# Reviewing a nanobody interface with a Thiobacillus BLUF domain protein

## The starting design and how it sat

The target was a BLUF domain-containing protein from Thiobacillus, and the binder was a nanobody. All structures and effects on binding came from modeling, and none was checked by experiment.

Target sequence: MTERRELLYLSALAGGVSPACVGGIVRHARSRNVGRGIRSVLVFDGWRFCQYFSGSAGALETLAQRLQADARHADFTLLHTGPPSGAPLVALPLVFALCYDAGLDAVAAARGAEALDAFRRLLPQLDASTAEPLLKRVSGF

Starting nanobody: QVQLQESGGGLVQAGGSLRLSCAASGSGVNINNAGWYRQAPGKQREFVAISDDEGLDYAGSVKGRFTISRDNAKNTVYLQMNSLEPEDTAVYYCNVFQRFKTYWGQGTQVTVSA

Predicted complex (target, then binder):
């Protein structure tokens, strides 16, 4: 029986790396997450990445190690990890959203459960700015 | 608690080889997610190689010259370093990522002379 976990990290786009690479990063990450049973929400604000993951402990450990080794971002900070805190935040391998304001500041200033709570509060604000809601809950998966 | 001990560093001439070892110990320790990093004087620590259940990966600057491997029975991670150049001079650190924590060794000096 594989232990389930959730994980939230923050990082910055590395110096000298163009934001234009984000599309490729997203496509690659989505594909890997399908194969690993990982569900995630990635928020990018033009210079920072903040991503929530849900999956098995082993899959998330491997993913976190790979993220820490990825030179396309810097200042990798693991804001929160723990057992699932409630219903799944997302049902898809990767939901991508842009944050056009300073909405990530509250998340970046927090750690642990407070950081996850701040992230949860941010997502509905991003939903209001997109054509499709980000916070669809999935029962039965 | 995971503890890591590197060994195998030293002075070598350009074109030479070294093999670094990193022995992990502690209750419940495993090396499923292990890596090597290095820090040259005046620079930030940089990625060299990783080993995990998705396989192996290398920094572009060492690909084809360095090989990471592990011996699970000994809880030991290795870095075989061939065709060494002066630019490889650095303190080399191993790490293990386990239970969502990163554990670092104390580092081992590698010096490559021209």
């Amino acid at each position: 029986m594989t232990e389930r976990r959730e994980l939230l990290y923050l990082s910055a786009l590395a110096g000298g790396v163009s934001p234009a690479c984000v599309g490729g990063i997203v496509r690659h990450a989505r594909s890997r997450n399908v194969g690993r049973g990982i569900r995630s929400v990635l928020v990018f604000d033009g210079w920072r990445f903040c991503q929530y993951f849900s999956g098995s402990a082993g899959a998330l450990e491997t993913l976190a190690q790979r993220l820490q080794a990825d030179a396309r971002h810097a200042d990798f900070t693991l804001l929160h990890t723990g057992p699932p805190s409630g219903a799944p935040l997302v049902a898809l391998p990767l939901v991508f959203a842009l944050c056009y304001d300073a909405g990530l500041d509250a998340v970046a200033a927090a750690r642990g459960a407070e950081a996850l709570d701040a992230f949860r509060r941010l997502l509905p604000q991003l939903d209001a700015s997109t054509a499709e809601p980000l916070l669809k809950r999935v029962s039965g998966f | 608690q995971v503890q890591l001990q590197e060994s195998g560093g030293g002075l070598v001439q350009a074109g030479g080889s070294l093999r670094l070892s990193c022995a992990a110990s502690g209750s419940g320790v495993n090396i499923n997610n292990a890596g090597w990093y290095r820090q040259a004087p005046g620079k930030q620590r940089e990625f060299v190689a990783i080993s995990d259940d998705e396989g192996l990966d290398y920094a572009g600057s060492v690909k084809g010259r360095f090989t990471i491997s592990r011996d699970n029975a000994k809880n030991t991670v290795y870095l075989q370093m061939n065709s060494l150049e002066p630019e490889d001079t650095a303190v080399y650190y191993c790490n293990v990522f386990q239970r969502f924590k990163t554990y670092w060794g104390q580092g081992t000096q590698v010096t490559v002379s021209a």

Residues are numbered sequentially along each chain, without an antibody numbering scheme.

The nanobody lay along the target's helical surface from Ala57 to Ala69. Its CDR1 met target Thr62 and Gln65, while its framework Phe47 rested on Ala69. The acidic CDR2 faced target Arg32, Arg36 and Arg66. CDR3 ran past target Glu61, Ala64 and Gln68 and reached the strand residues Arg5, Leu7 and Thr81. This design was the first lead, and each mutant was made from the current lead.

## The loops along the helix

The first mutant combined Gly55 to Ser in CDR2 with Phe97 to Leu in CDR3, and was predicted to be by far the weaker binder. The Gly55 backbone had hydrogen-bonded to target Arg66, and Phe97 had lain against Glu61 and Ala64. The mutant could not be placed reliably. Serine may have strained the loop, or leucine covered too little helix, but the effects could not be separated.

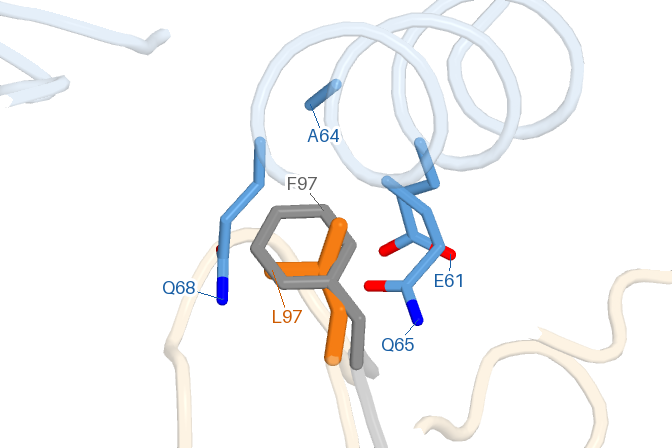
Phe97 to Leu beside target Glu61, Ala64, Gln65 and Gln68, with the old side chain gray, the new one orange and target residues blue. Only one of the repeated predictions is pictured each time, with dashes for its possible hydrogen bonds; the text counts only contacts that most of the models share.

When Phe100 in CDR3 was swapped to Val, predicted recognition of the target deteriorated sharply. The ring had sat between helix and strands, touching target Arg5, Leu7, Ala57, Leu60, Glu61 and Thr81, while its backbone bonded to Glu61. No dependable binding mode emerged with valine, which was probably too short to fill this largely hydrophobic pocket.

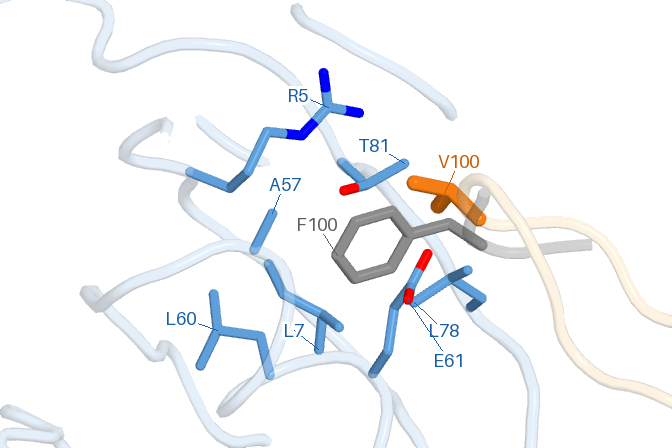
Phe100 to Val, laid onto the earlier design's pose, near target Leu7, Leu60 and Glu61.

The mutant pairing Arg99 to Asp with Phe100 to Tyr, both in CDR3, engaged the target less strongly than the current lead in the model. Both positions kept their backbone bonds to target Glu61, but Asp99 put a negative charge near that glutamate. Tyr100 stayed in the pocket, trading packing against Ala57 and Thr81 for a hydrogen bond to the Ala57 backbone. Charge repulsion and altered packing were both plausible costs.

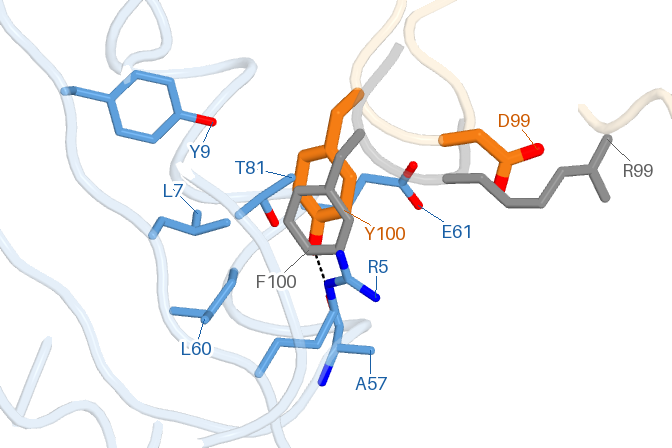
Arg99 to Asp and Phe100 to Tyr near target Arg5, Leu7, Ala57 and Glu61.

## CDR2, Asn33 and the Phe100 pocket

Judged against the current lead, Asp53 to Val in CDR2 conferred greatly diminished predicted binding. The aspartate had formed a salt bridge with target Arg36 and both touched and hydrogen-bonded to Thr62. Valine's side chain can form neither polar bond, which may explain why the model found no convincing complex.

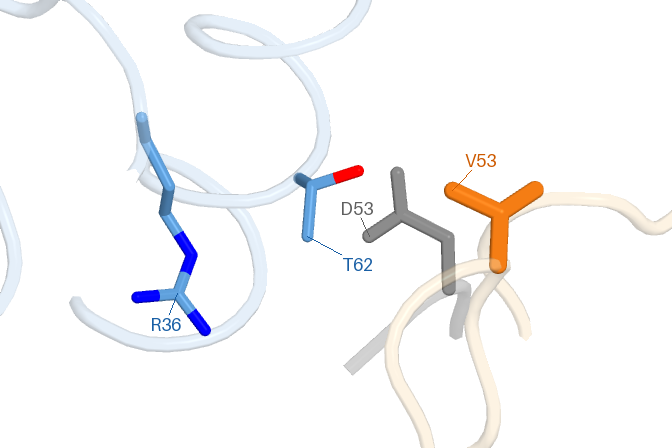
Asp53 to Val beside target Arg36 and Thr62.

As a result of Asn33 to Arg in CDR1 together with Ile50 to Gln in CDR2, predicted affinity fell steeply. Asn33 had bonded to target Thr62 and leaned on Gln65, while Ile50 had nestled against Gln65, Arg66 and Ala69. The mutant's position was left uncertain. It had gained a long charged residue and lost a compact hydrophobic one, and this pair alone could not show which mattered.

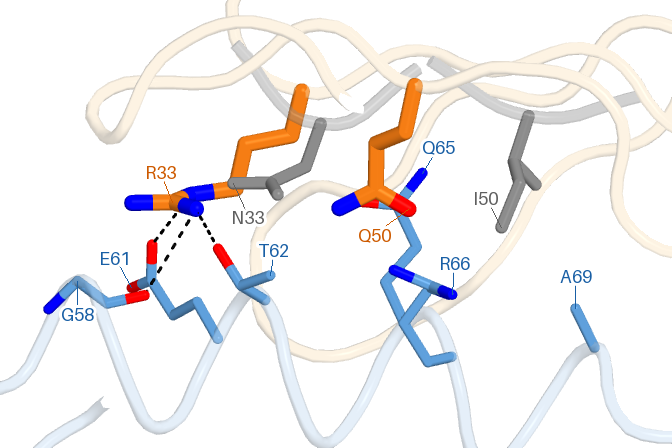
Asn33 to Arg and Ile50 to Gln near target Thr62, Gln65, Arg66 and Ala69.

The Ile50 to Tyr mutant, also built from the starting design, was predicted to be much the weaker binder. No trustworthy arrangement replaced the isoleucine's fit against target Gln65, Arg66 and Ala69. The spot seemed to suit a compact nonpolar side chain better than a bulky ring with a polar tip.

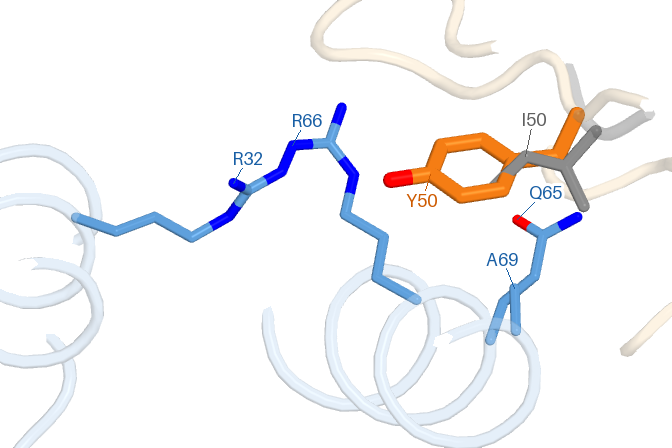
Ile50 to Tyr beside target Gln65, Arg66 and Ala69.

When Phe100 to Tyr was made alone, modeled recognition worsened severely, and the complex could not be resolved with confidence. The added hydroxyl may have sat poorly in the pocket by target Leu7 and Leu60. Yet the same tyrosine had found a place, with a smaller loss, when Asp99 accompanied it. The contacts did not explain that difference.

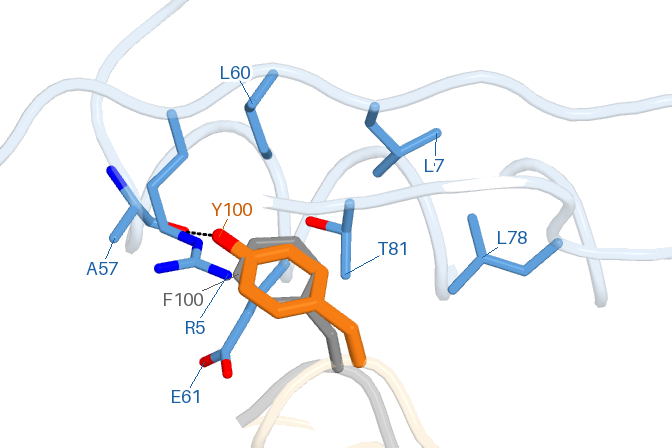
Phe100 to Tyr among target Leu7, Ala57, Leu60 and Thr81.

The Asp53 to Gly mutant was predicted to engage the target far less strongly than the current lead, and it had no reliable placement. Glycine, like valine, removed the carboxylate that had bonded to target Arg36 and Thr62. Since it added no bulk, the missing polar bonds were a likelier shared cause than crowding.

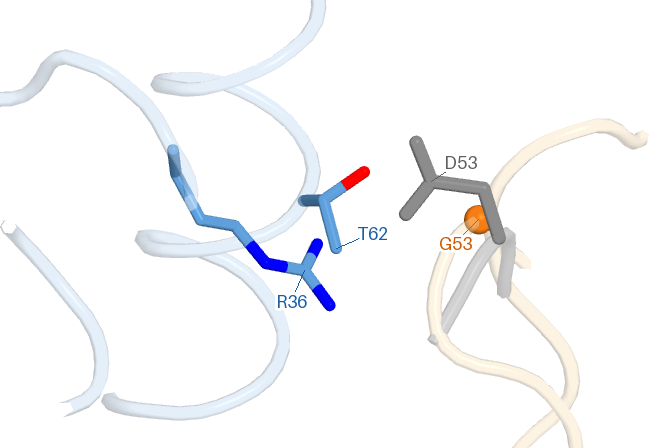
Asp53 to Gly beside target Arg36 and Thr62.

## The helix face from Glu61 to Gln68

Compared with the current lead, Ala34 to Val in CDR1 plus Arg99 to Asn in CDR3 conferred improved predicted binding. Before and after, position 34 bonded through its backbone to target Gln65, and position 99 did the same to Glu61. These unchanged contacts did not explain the gain. The new side chains may have helped shape their loops, though neither could be credited alone. Both swaps were carried forward, and in this new lead Phe97 also touched target Gln65.

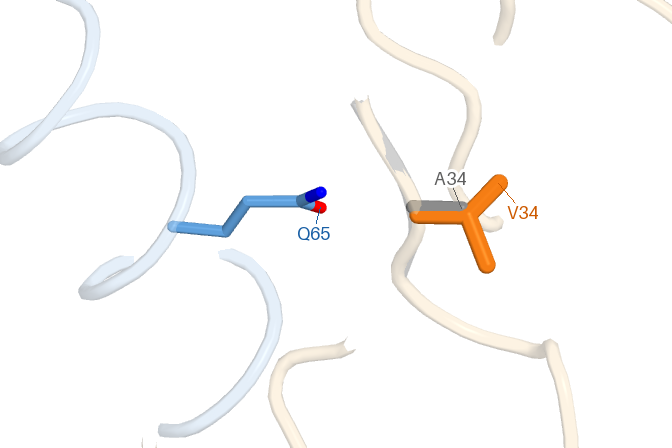
Ala34 to Val beside target Gln65.

With Phe97 to Tyr, predicted affinity held roughly steady. Tyrosine covered target Glu61, Ala64 and Gln65 just as phenylalanine had, and its hydroxyl gained no bond. The shared ring appeared to do the work here. The current lead kept Phe97.

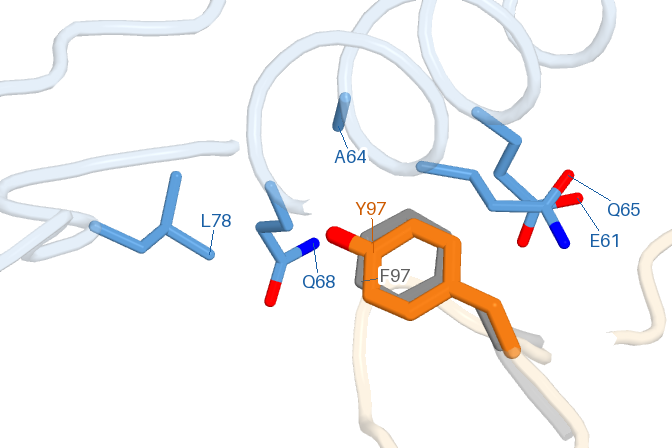
Phe97 to Tyr against target Glu61, Ala64 and Gln65.

The mutant carrying Glu54 to Leu in CDR2 and Phe100 to Leu was, by prediction, a far weaker binder than the current lead. Glu54 had formed salt bridges with target Arg32 and Arg36 and touched Thr62, while Phe100 had filled the pocket by Leu7 and Leu60. The model could not settle on a complex. Losing either the charge or the ring could have been responsible.

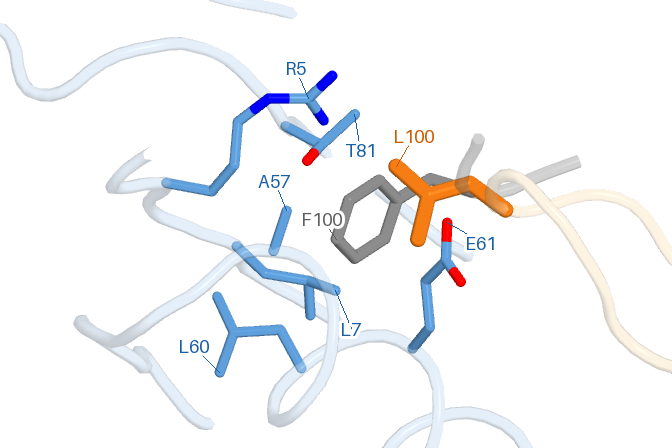
Phe100 to Leu near target Leu7, Leu60, Glu61 and Thr81.

Once Thr102 in CDR3 was swapped to Asn, predicted recognition improved. Both residues hydrogen-bonded to target Gln68, so no new partner accounted for the gain. The amide's slightly longer reach may have given that bond better geometry. Asn102 joined Val34 and Asn99 in the current lead.

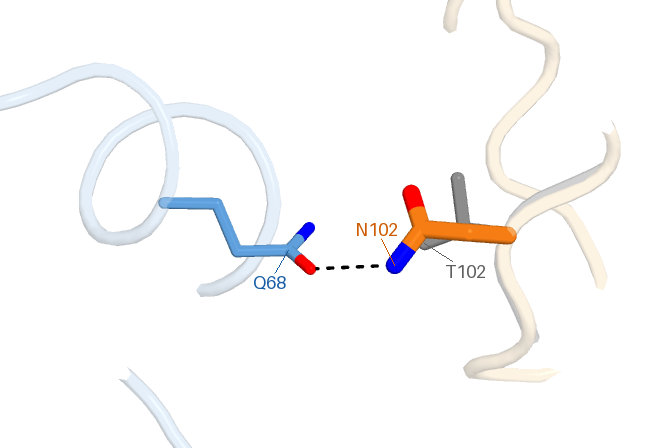
Thr102 to Asn beside target Gln68.

The Phe97 to Asp mutant engaged the target much less strongly in the prediction, and its orientation was uncertain. The swap removed the ring that had covered target Glu61, Ala64 and Gln65 and would have brought a negative charge toward Glu61. Together with the tyrosine result, this suggested that the surface favored an uncharged aromatic residue.

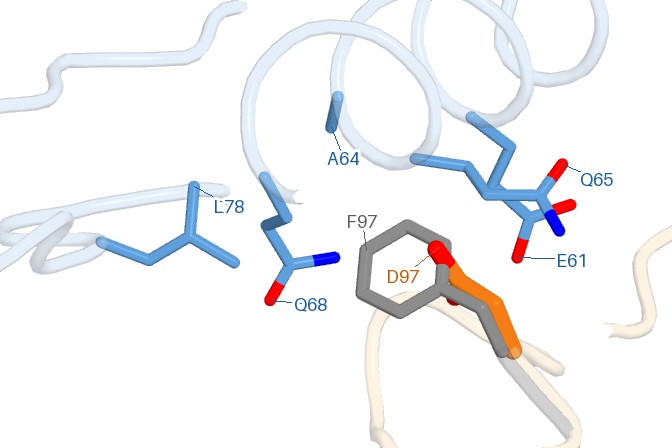
Phe97 to Asp, laid onto the earlier design's pose, near target Glu61, Ala64 and Gln65.

Set against the current lead, Asn33 to Arg with Phe97 to Tyr conferred essentially no change in predicted binding. Arg33 kept the contacts with target Thr62 and Gln65, packed against Glu61 in a salt bridge, and bonded to the Gly58 backbone. Tyr97 matched the old ring's contacts. The added bonds may have been offset by the cost of ordering and desolvating a long side chain. Arginine's tolerance here cast suspicion on Gln50 in the earlier pair, although the backgrounds differed. Neither swap was kept.

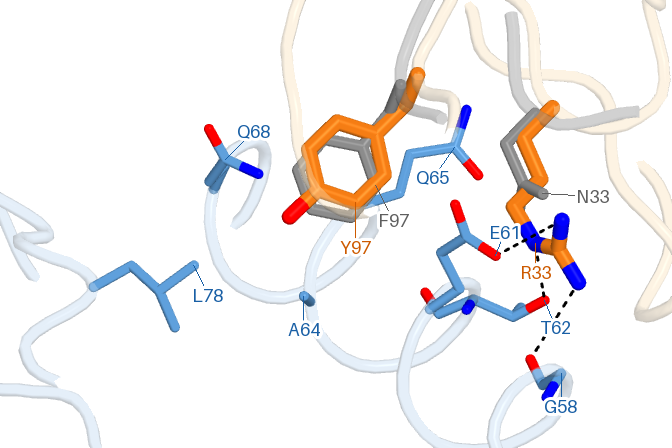
Asn33 to Arg and Phe97 to Tyr near target Gly58, Glu61, Thr62 and Gln65.

## The arginine patch and Gln68

Following Ile50 to His and Glu54 to Tyr, both in CDR2, computed affinity dropped heavily. Ile50 had pressed against target Gln65 and Arg66, and Glu54 had paired with Arg32 and Arg36. No credible complex was obtained. A polar ring at 50 and lost charge at 54 both echoed earlier losses, but their shares remained unknown.

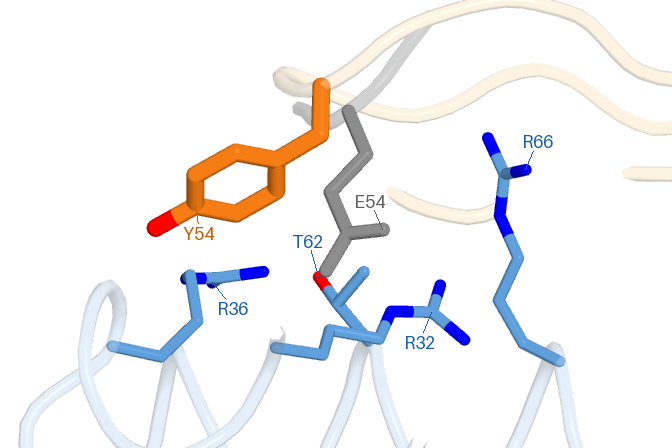
Glu54 to Tyr, laid onto the earlier design's pose, near target Arg32, Arg36 and Arg66.

The Asn102 to Trp mutant was built from the current lead and was predicted to bind far more weakly. Tryptophan gave up the hydrogen bond to target Gln68 and instead lay across Ala64, Gln65 and Gln68. Meanwhile, the binder's Asn33 and Phe97 both lost their packing against Gln65. The large indole seemed to have gained its surface at the expense of its neighbors.

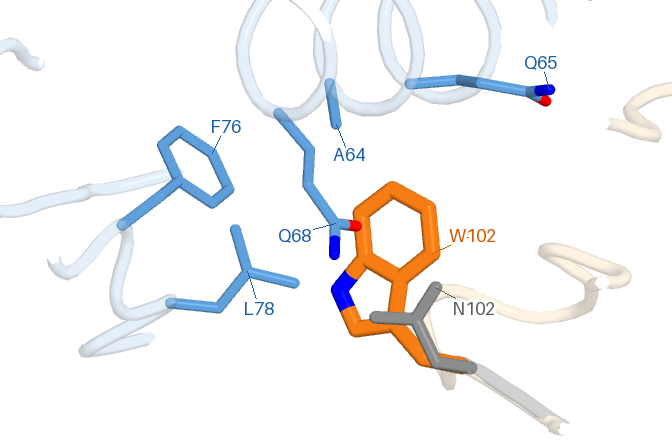
Asn102 to Trp against target Ala64, Gln65 and Gln68.

When Asp52 in CDR2 was swapped to Lys, expected recognition deteriorated greatly. The aspartate had touched target Thr62 and formed a salt bridge with Arg66. The model could not position the mutant with any assurance, probably because lysine turned that attraction into repulsion beside an already positive patch.

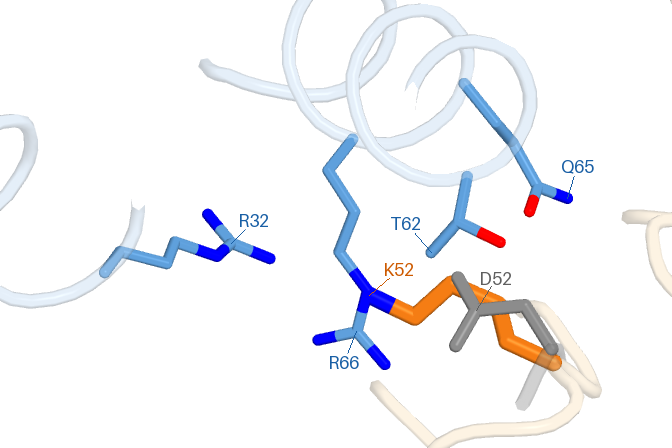
Asp52 to Lys, laid onto the earlier design's pose, near target Arg32, Thr62 and Arg66.

## The resulting design and the target's preferences

The best design overall carried Ala34 to Val, Arg99 to Asn and Thr102 to Asn. It was predicted to bind far better than the start, with a confidently modeled interface.

Final nanobody: QVQLQESGGGLVQAGGSLRLSCAASGSGVNINNVGWYRQAPGKQREFVAISDDEGLDYAGSVKGRFTISRDNAKNTVYLQMNSLEPEDTAVYYCNVFQNFKNYWGQGTQVTVSA

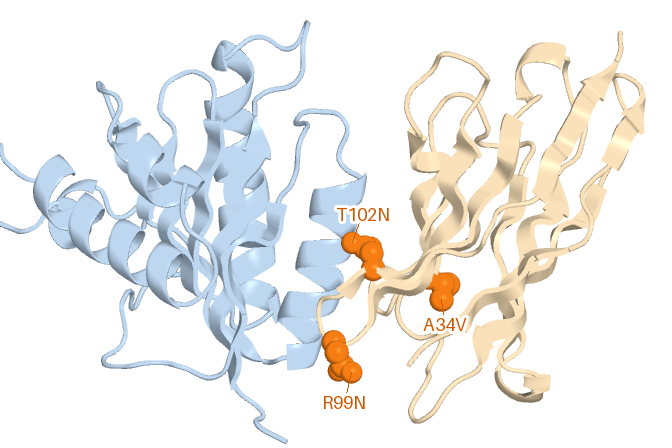
The whole final complex, with the target pale blue, the binder pale orange and the side chains that differ from the start as orange spheres.

The predictions favored an acidic CDR2 facing the target's arginines, with Asp52 at Arg66, Asp53 at Arg36 and Thr62, and Glu54 at Arg32 and Arg36. The evidence for Glu54, as for Gly55, came only from paired swaps. They also favored a compact hydrophobic Ile50 against target Gln65 and Arg66, phenylalanine at 100 in the pocket by Leu7 and Leu60, and either phenylalanine or tyrosine at 97 over the helix.

Around those anchors, the models preferred Val34 and Asn99 as a pair, both bonding through their backbones, and a small polar Asn102 for target Gln68. Position 33 accepted asparagine or, alongside Tyr97, arginine. The predictions argued against removing or reversing CDR2's negative charges, bringing acids toward target Glu61, shrinking or hydroxylating the ring at 100, and placing bulky rings at 50 or 102.